Client: The target is a bAvd-like domain-containing protein.

Target sequence: MNNLDDMPLYISMYKLLKYLYLLVRNFRKEYKYTLGQTILECAWDVLDEIISANTVPNNEKSAIILSASASFDRLKSRLRMAHELKLIAHKQYAHIISQNEEIGKMLSGWYAWAQKQKSV

Starting binder: MSFLEFMDLVLAENPEAAKLYDKVFVEDDYTKEEAKEFKRLMLEAIEKSGAEISEQEEKHMKALFSLLENR

Here is the predicted structure of the unmutated complex.
Amino acid sequence: MNNLDDMPLYISMYKLLKYLYLLVRNFRKEYKYTLGQTILECAWDVLDEIISANTVPNNEKSAIILSASASFDRLKSRLRMAHELKLIAHKQYAHIISQNEEIGKMLSGWYAWAQKQKSV
Amino acid sequence: MSFLEFMDLVLAENPEAAKLYDKVFVEDDYTKEEAKEFKRLMLEAIEKSGAEISEQEEKHMKALFSLLENR
Repeated sequence: MNNLDDMPLYISMYKLLKYLYLLVRNFRKEYKYTLGQTILECAWDVLDEIISANTVPNNEKSAIILSASASFDRLKSRLRMAHELKLIAHKQYAHIISQNEEIGKMLSGWYAWAQKQKSV
Repeated sequence: MSFLEFMDLVLAENPEAAKLYDKVFVEDDYTKEEAKEFKRLMLEAIEKSGAEISEQEEKHMKALFSLLENR
């Protein structure tokens, strides 16, 4: 657990999650507890799966990291929908895209590394 | 009831919770003590209300508060 505080991927997802709580609270009511709630759930799935992957032996990490990447794809899809519905302003979405690019790179790198650990 | 929905209800009725929310989420400029007080107010409100928050939502809520406290 303590090494999560120094893990860039974990820190980046935590910051995104906190920002998403702020954004979703301001969604129009018809979307807040539907689309908005699912955005938060997807973000939590990613974070939960990062934590899980961090705690298991290296040769077991790749499957969980792949699941985290799938959850992250679902999150990105819902954020795009929220932007298309005008729930997230262009400037806010540009910020999210920048964060998503960094997180995606870290997930991909971690997955590639973890795949090499399976042969051990 | 989701934690998001519950938080909206608490913030509407508790000015101190609303002020701390602004410091923690909007300004992102808060002390560890302020994060702990926000956590205390939210947990107290859940306990007092008897709100039906799912086990998963409660777990996520506690995890979020822990992250905020350990800035």

Consultant: Every structure and every effect on binding discussed here is a computed prediction, not a measurement.

Client: What does the first round, L4W/Y21Q, do to the binder?

Consultant: It is strongly disfavored by the calculation. In the starting binder, Leu4 on helix 1 nestles among the target's Arg25, Lys32, Tyr33 and Leu40, while the binder's Tyr21 on helix 2 lies against that same arginine. Tryptophan may be too bulky, and glutamine gives up an aromatic face, but the mutant cannot be placed reliably, so neither explanation is certain.

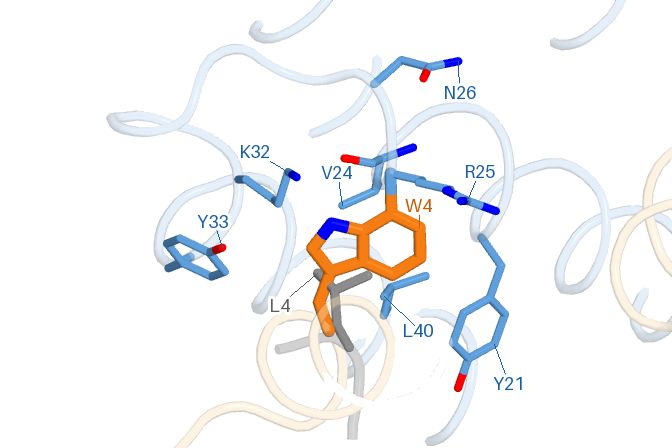
L4W near target Arg25, Lys32, Tyr33 and Leu40, with the old side chain gray, the new one orange and target residues blue. In every panel, a dashed line is a polar contact in that particular model; the text follows the consensus of the predictions, so the two can differ.

Client: What about Y30M/E57H, again on the starting design?

Consultant: Predicted binding is far weaker. The binder's loop residue Tyr30 hydrogen-bonds to target Lys18, and methionine lacks its hydroxyl. On helix 4, binder Glu57 hydrogen-bonds to target Gln37 but sits near the target's negative Glu41. Histidine might ease that repulsion, yet no trustworthy complex emerges to show it.

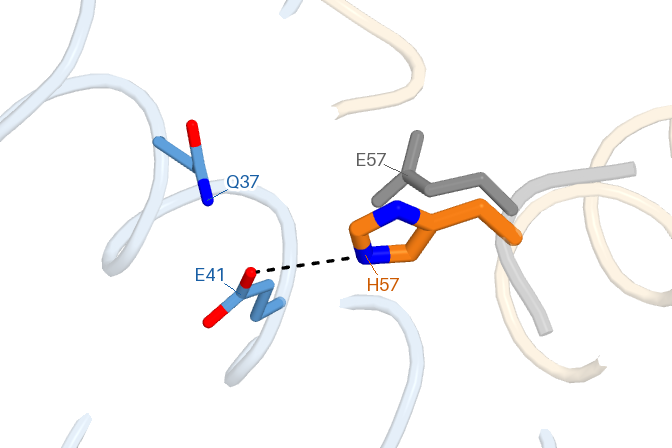
E57H beside target Gln37 and Glu41.

Client: How does Q56E/A63G, on helix 4, fare?

Consultant: The calculation disfavors it. Binder Gln56 only grazes target Asp48, whereas glutamate puts a negative charge near the target's Asp45 and Asp48. Binder Ala63 rests on target Trp44, a contact that glycine almost loses. Repulsion, lost packing and a floppier helix could all contribute.

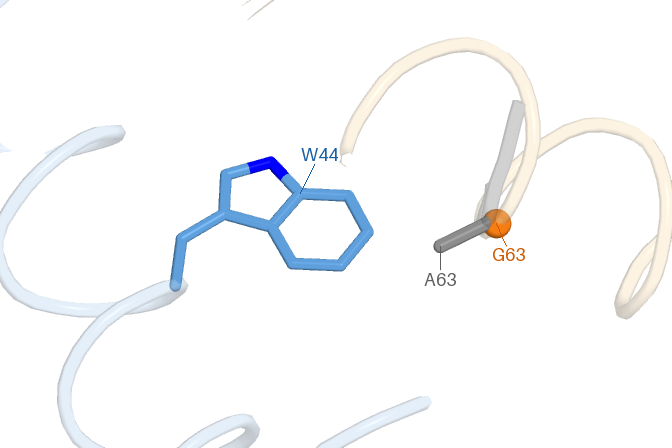
A63G next to target Trp44.

Client: And V24Y/L64V?

Consultant: That pair is predicted to bind much more weakly, with no dependable bound arrangement. Binder Val24 on helix 2 hydrogen-bonds to target Lys18 through its backbone, which tyrosine could in principle also do. Binder Leu64 on helix 4 meets the target's Tyr21 and Trp44, and the shorter valine may fail to span those rings.

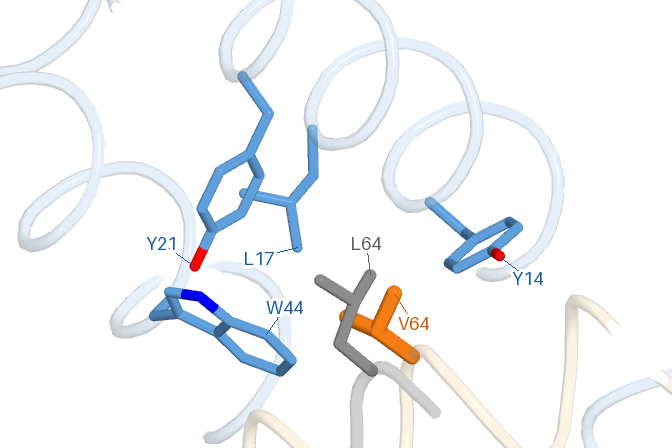
L64V among target Tyr14, Leu17, Tyr21 and Trp44.

Client: What happens with F25L/E57D?

Consultant: It is heavily disfavored by the calculation. Binder Phe25 on helix 2 lies against target Lys18 and Tyr21, and leucine keeps the hydrophobicity without the flat ring. Aspartate at binder position 57 stays negative but may fall short of target Gln37. These are inferences, since the mutant's placement is uncertain.

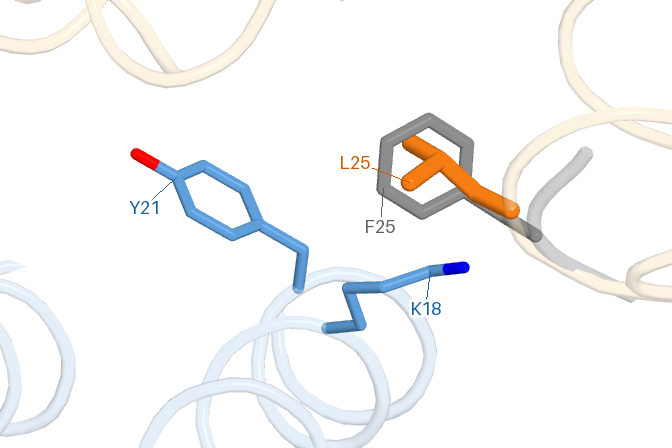
F25L beside target Lys18 and Tyr21.

Client: What comes of I46L/H60R?

Consultant: It is predicted to bind more tightly and becomes the current lead. Binder His60 on helix 4 rests against target Trp44 and hydrogen-bonds to target Asp48. Arginine keeps the ring contact and forms salt bridges with the target's Asp45 and Asp48, a natural match for an acidic patch. Elsewhere, binder Met7 reaches target Tyr21, while binder Glu57 loses its hydrogen bond. Position 46 on binder helix 3 makes no lasting contact before or after, so arginine is the likelier cause, though this round does not isolate it.

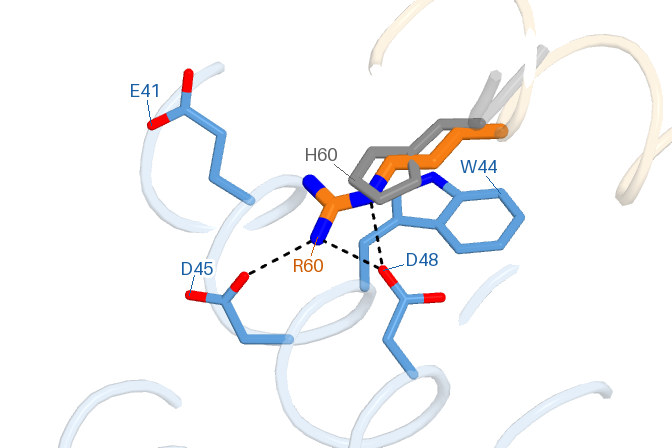
H60R with target Glu41, Trp44, Asp45 and Asp48.

Client: On that lead, what does Y21W/A63L do?

Consultant: The calculation favors it, and both mutations carry forward. The binder's Tyr21 touches and hydrogen-bonds to target Arg25. Tryptophan gives up the bond but spreads across the target's Tyr21, Leu22 and Arg25. Leucine at binder position 63 offers target Trp44 a larger nonpolar side chain than alanine. Either could help by burying more surface.

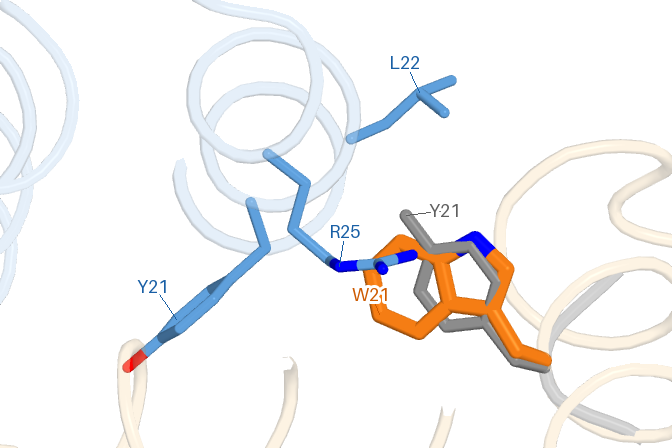
The binder's Y21W against target Tyr21, Leu22 and Arg25.

Client: How about D8H/L11F, on helix 1?

Consultant: Much weaker binding is predicted than for the current lead. Binder Asp8 forms salt bridges with target Arg25 and Lys32 and a hydrogen bond with target Tyr33, whereas histidine merely brushes that tyrosine. Phenylalanine at binder position 11 leans on target Arg25 as leucine does, so the lost charge pairing seems the main cost.

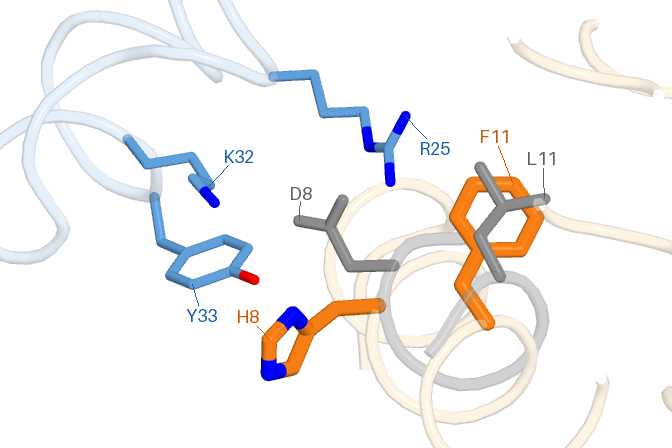
D8H/L11F near target Arg25, Lys32 and Tyr33.

Client: And F3Y/E5I, on the same helix?

Consultant: This round is disfavored by the calculation. Binder Phe3 touches target Tyr21, but tyrosine finds no stable contact, perhaps because its hydroxyl is awkward to accommodate. Binder position 5 lies against target Tyr33 as either glutamate or isoleucine.

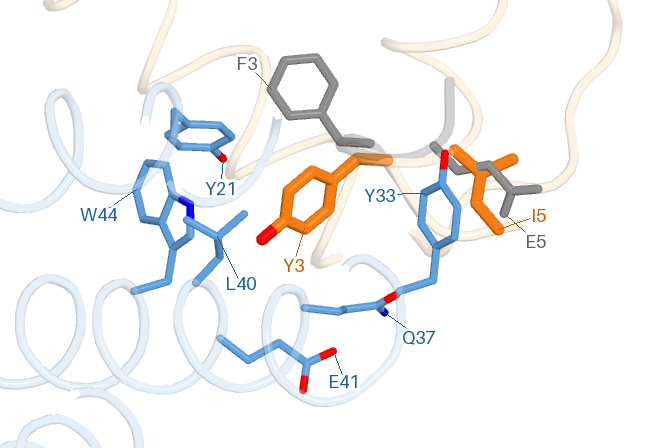
F3Y/E5I with target Tyr21, Tyr33 and neighboring residues.

Client: Where does E57R/L68R come out?

Consultant: It is predicted to bind far more weakly. Arginine at binder position 57 removes the like-charge pairing with target Glu41 but finds no steady partner. On helix 4, binder Leu68 lies along target Lys18, and its replacement instead forms a salt bridge with target Asp5. Binder Leu67 also leaves the target's Tyr10 and Tyr14, suggesting a shift that costs nonpolar packing.

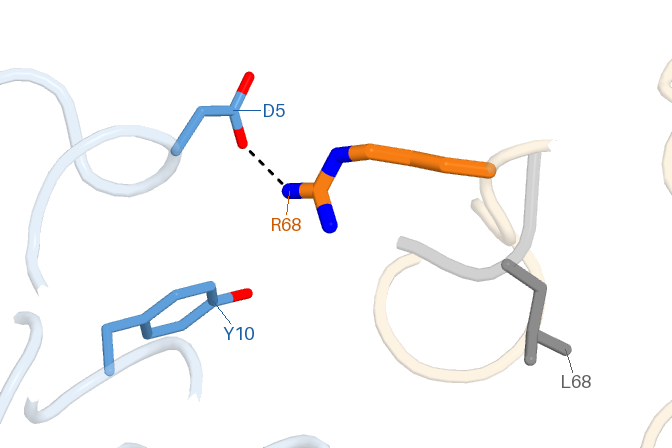
L68R near target Asp5 and Tyr10, with the old binder laid onto the new pose.

Client: What about V26I/L68M?

Consultant: The calculation strongly disfavors it. Isoleucine at position 26 on binder helix 2 firms up a glancing contact with target Leu22. Methionine at binder position 68, however, only skims target Tyr14 and Lys18. Leucine's closer fit against the lysine may matter more than the added contact.

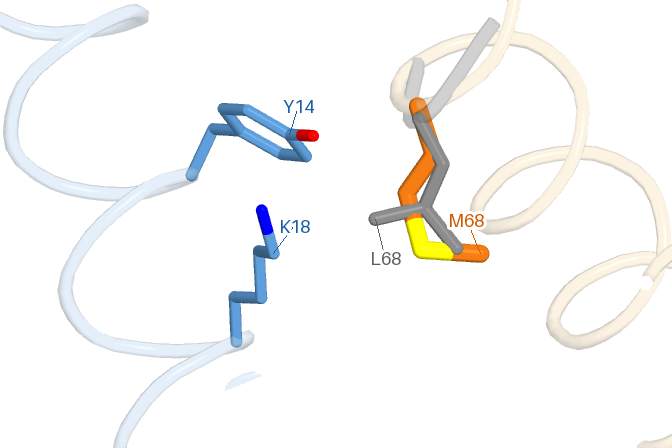
L68M beside target Tyr14 and Lys18.

Client: What does N70K/R71F do at the binder's C-terminus?

Consultant: Tighter binding is predicted, and this becomes the current lead. Neither binder Asn70, ending helix 4, nor Arg71 beyond it engages the target consistently. The new Lys70 forms a salt bridge with target Asp5, and Phe71 settles against the target's Asp5, Ile11 and Tyr14. Together they appear to extend the interface with a matched charge and a nonpolar ring, although their shares cannot be separated.

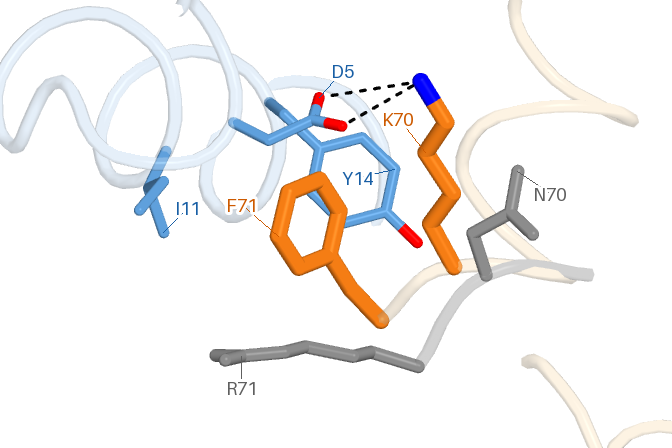
N70K/R71F with target Asp5, Ile11 and Tyr14.

Client: How does R60K/L67I compare with that?

Consultant: It is sharply disfavored by the calculation. Lysine at binder position 60 still touches target Trp44 but loses the salt bridges to target Asp45 and Asp48, so positive charge alone seems no substitute for arginine's longer, forked side chain. Isoleucine at binder position 67 keeps leucine's contact with target Tyr14 but misses Tyr10, another possible cost.

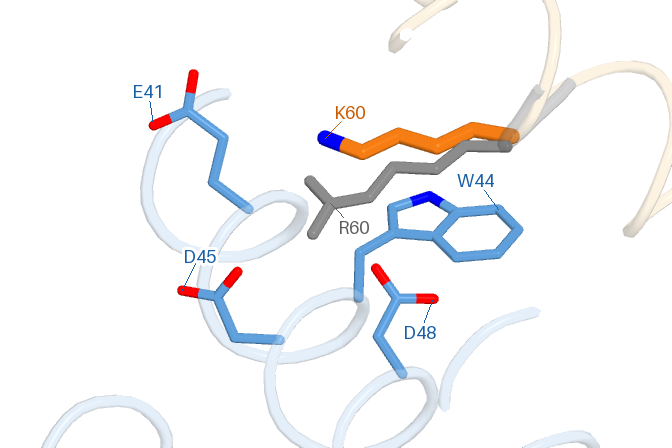
R60K near target Glu41, Trp44, Asp45 and Asp48.

Client: And F25V/R60Y?

Consultant: This variant is predicted to bind much more weakly. Tyrosine at binder position 60 likewise stays on target Trp44 without the salt bridges. Valine at binder position 25 still reaches target Lys18 but no longer target Tyr21. Both charge pairing and aromatic packing probably suffer.

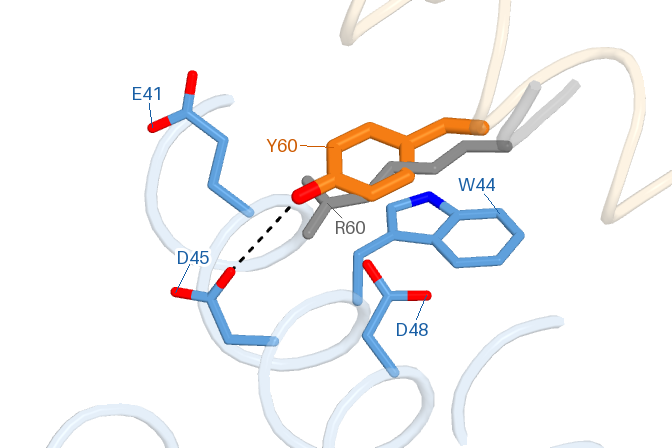
R60Y among target Glu41, Trp44, Asp45 and Asp48.

Client: What is the result for L68P/F71I?

Consultant: The calculation disfavors it by a wide margin. Proline at binder position 68 contacts target Ile11 and Tyr14 in place of Lys18, and may distort the helix. Isoleucine at binder position 71 holds none of phenylalanine's contacts. Binder helix 1 loses contacts too, hinting at a wider shift.

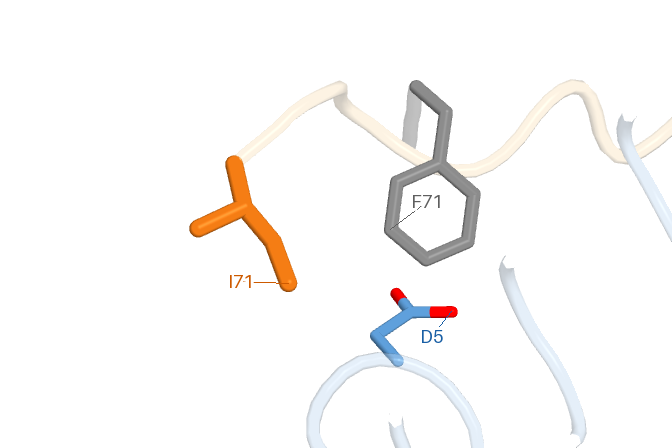
F71I near target Asp5, with the old binder superposed on the new pose.

Client: How does D8E/L67F do?

Consultant: Predicted binding is weaker. Glutamate at binder position 8 preserves the salt bridges to target Arg25 and Lys32 but drops the hydrogen bond to target Tyr33. Phenylalanine at binder position 67 stays on target Tyr14 while trading Tyr10 for Ile11 and Lys15. Binder Met7 also comes away from target Tyr21 and Arg25, so the larger side chains may disturb the fit.

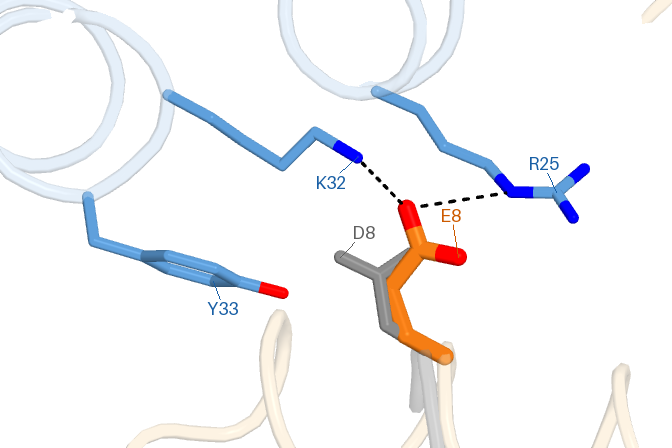
D8E with target Arg25, Lys32 and Tyr33.

Client: What about L11K/L67R?

Consultant: It is strongly disfavored by the calculation. Lysine at binder position 11 puts a positive charge against target Arg25, where leucine offers neutral packing. Arginine at binder position 67 gains a salt bridge to target Asp5 but leaves target Tyr10, and binder Trp21 loses target Tyr21. Repulsion and lost packing plausibly outweigh the new pairing.

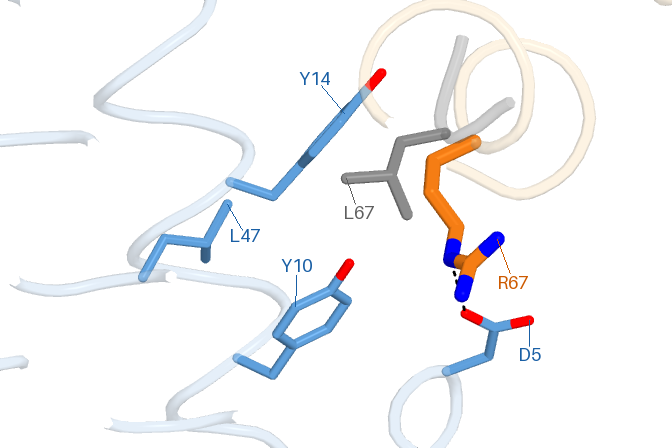
L67R among target Asp5, Tyr10, Tyr14 and Leu47.

Client: What happens with W21M/F25I, on helix 2?

Consultant: Binding is predicted to be far weaker. Of binder Trp21's partners, methionine retains only target Arg25. Isoleucine at binder position 25 keeps target Lys18 but swaps target Tyr21 for Leu22. Neither now reaches that tyrosine, suggesting that broad rings cover this surface better.

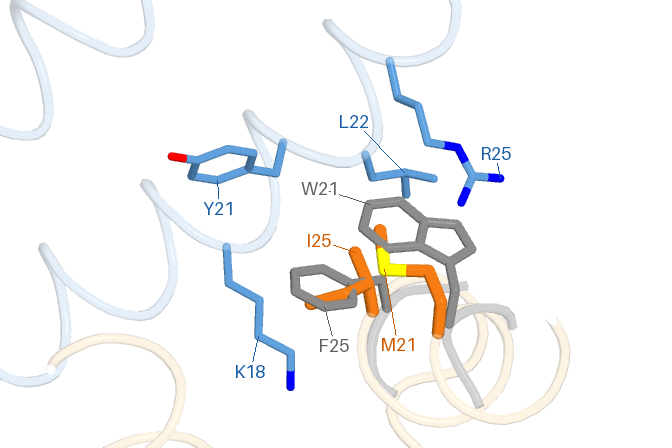
W21M/F25I beside target Lys18, Tyr21, Leu22 and Arg25.

Client: And L11D/D28W?

Consultant: The calculation heavily disfavors it. The binder's new Asp11 forms a salt bridge with target Arg25, but binder Asp8 loses its own bridge to that arginine. In the binder's loop, replacing Asp28 with tryptophan exchanges a salt bridge to target Lys18 for packing against target Lys15 and Lys18. The new contacts apparently do not repay the disrupted ones.

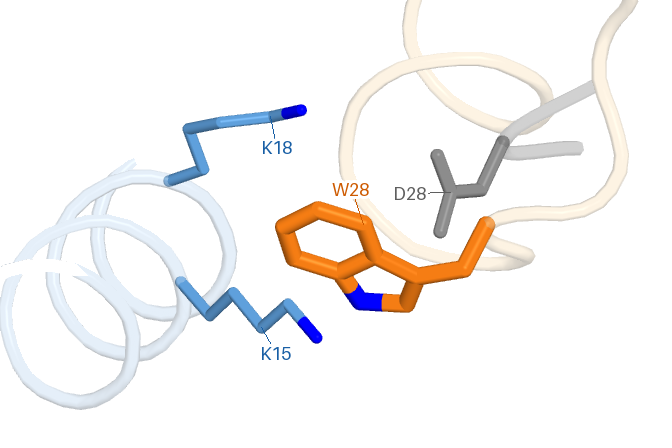
D28W near target Lys15 and Lys18.

Client: Which design is best overall?

Consultant: The lead carrying Y21W/I46L/H60R/A63L/N70K/R71F, which is predicted to bind far more tightly than the start.

Its sequence: MSFLEFMDLVLAENPEAAKLWDKVFVEDDYTKEEAKEFKRLMLEALEKSGAEISEQEEKRMKLLFSLLEKF

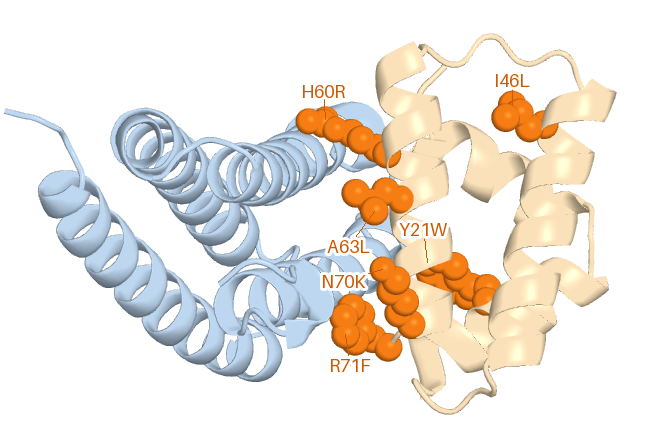
The final complex, with the target pale blue, the binder pale orange and side chains that differ from the start as orange spheres.

Client: So what does this target want from a binder?

Consultant: The predictions favor well-fitted nonpolar packing bordered by matched charges, although paired mutations make each position's preference an inference.

On binder helix 1, they favor Phe3 against target Tyr21, Leu4 beside target Tyr33 and Leu40, Asp8 pairing with target Arg25 and Lys32, and an uncharged Leu11. On binder helix 2, they favor aromatic Trp21 and Phe25 over the target's Lys18, Tyr21, Leu22 and Arg25, with the binder's Asp28 and Tyr30 as polar partners for that lysine.

On binder helix 4, they favor Arg60 facing target Trp44, Asp45 and Asp48, and leucines at binder positions 63, 64, 67 and 68 along the target's aromatic rings and Lys18. At the binder's tail, Lys70 suits target Asp5, and Phe71 suits target Ile11 and Tyr14.

The predictions argue against replacing the binder's contacting rings with aliphatic side chains, putting charges in place of its interface leucines, adding like charges near target Arg25 or Asp48, and placing glycine or proline in helix 4. A new salt bridge seems a poor trade when it displaces existing packing or charge pairs.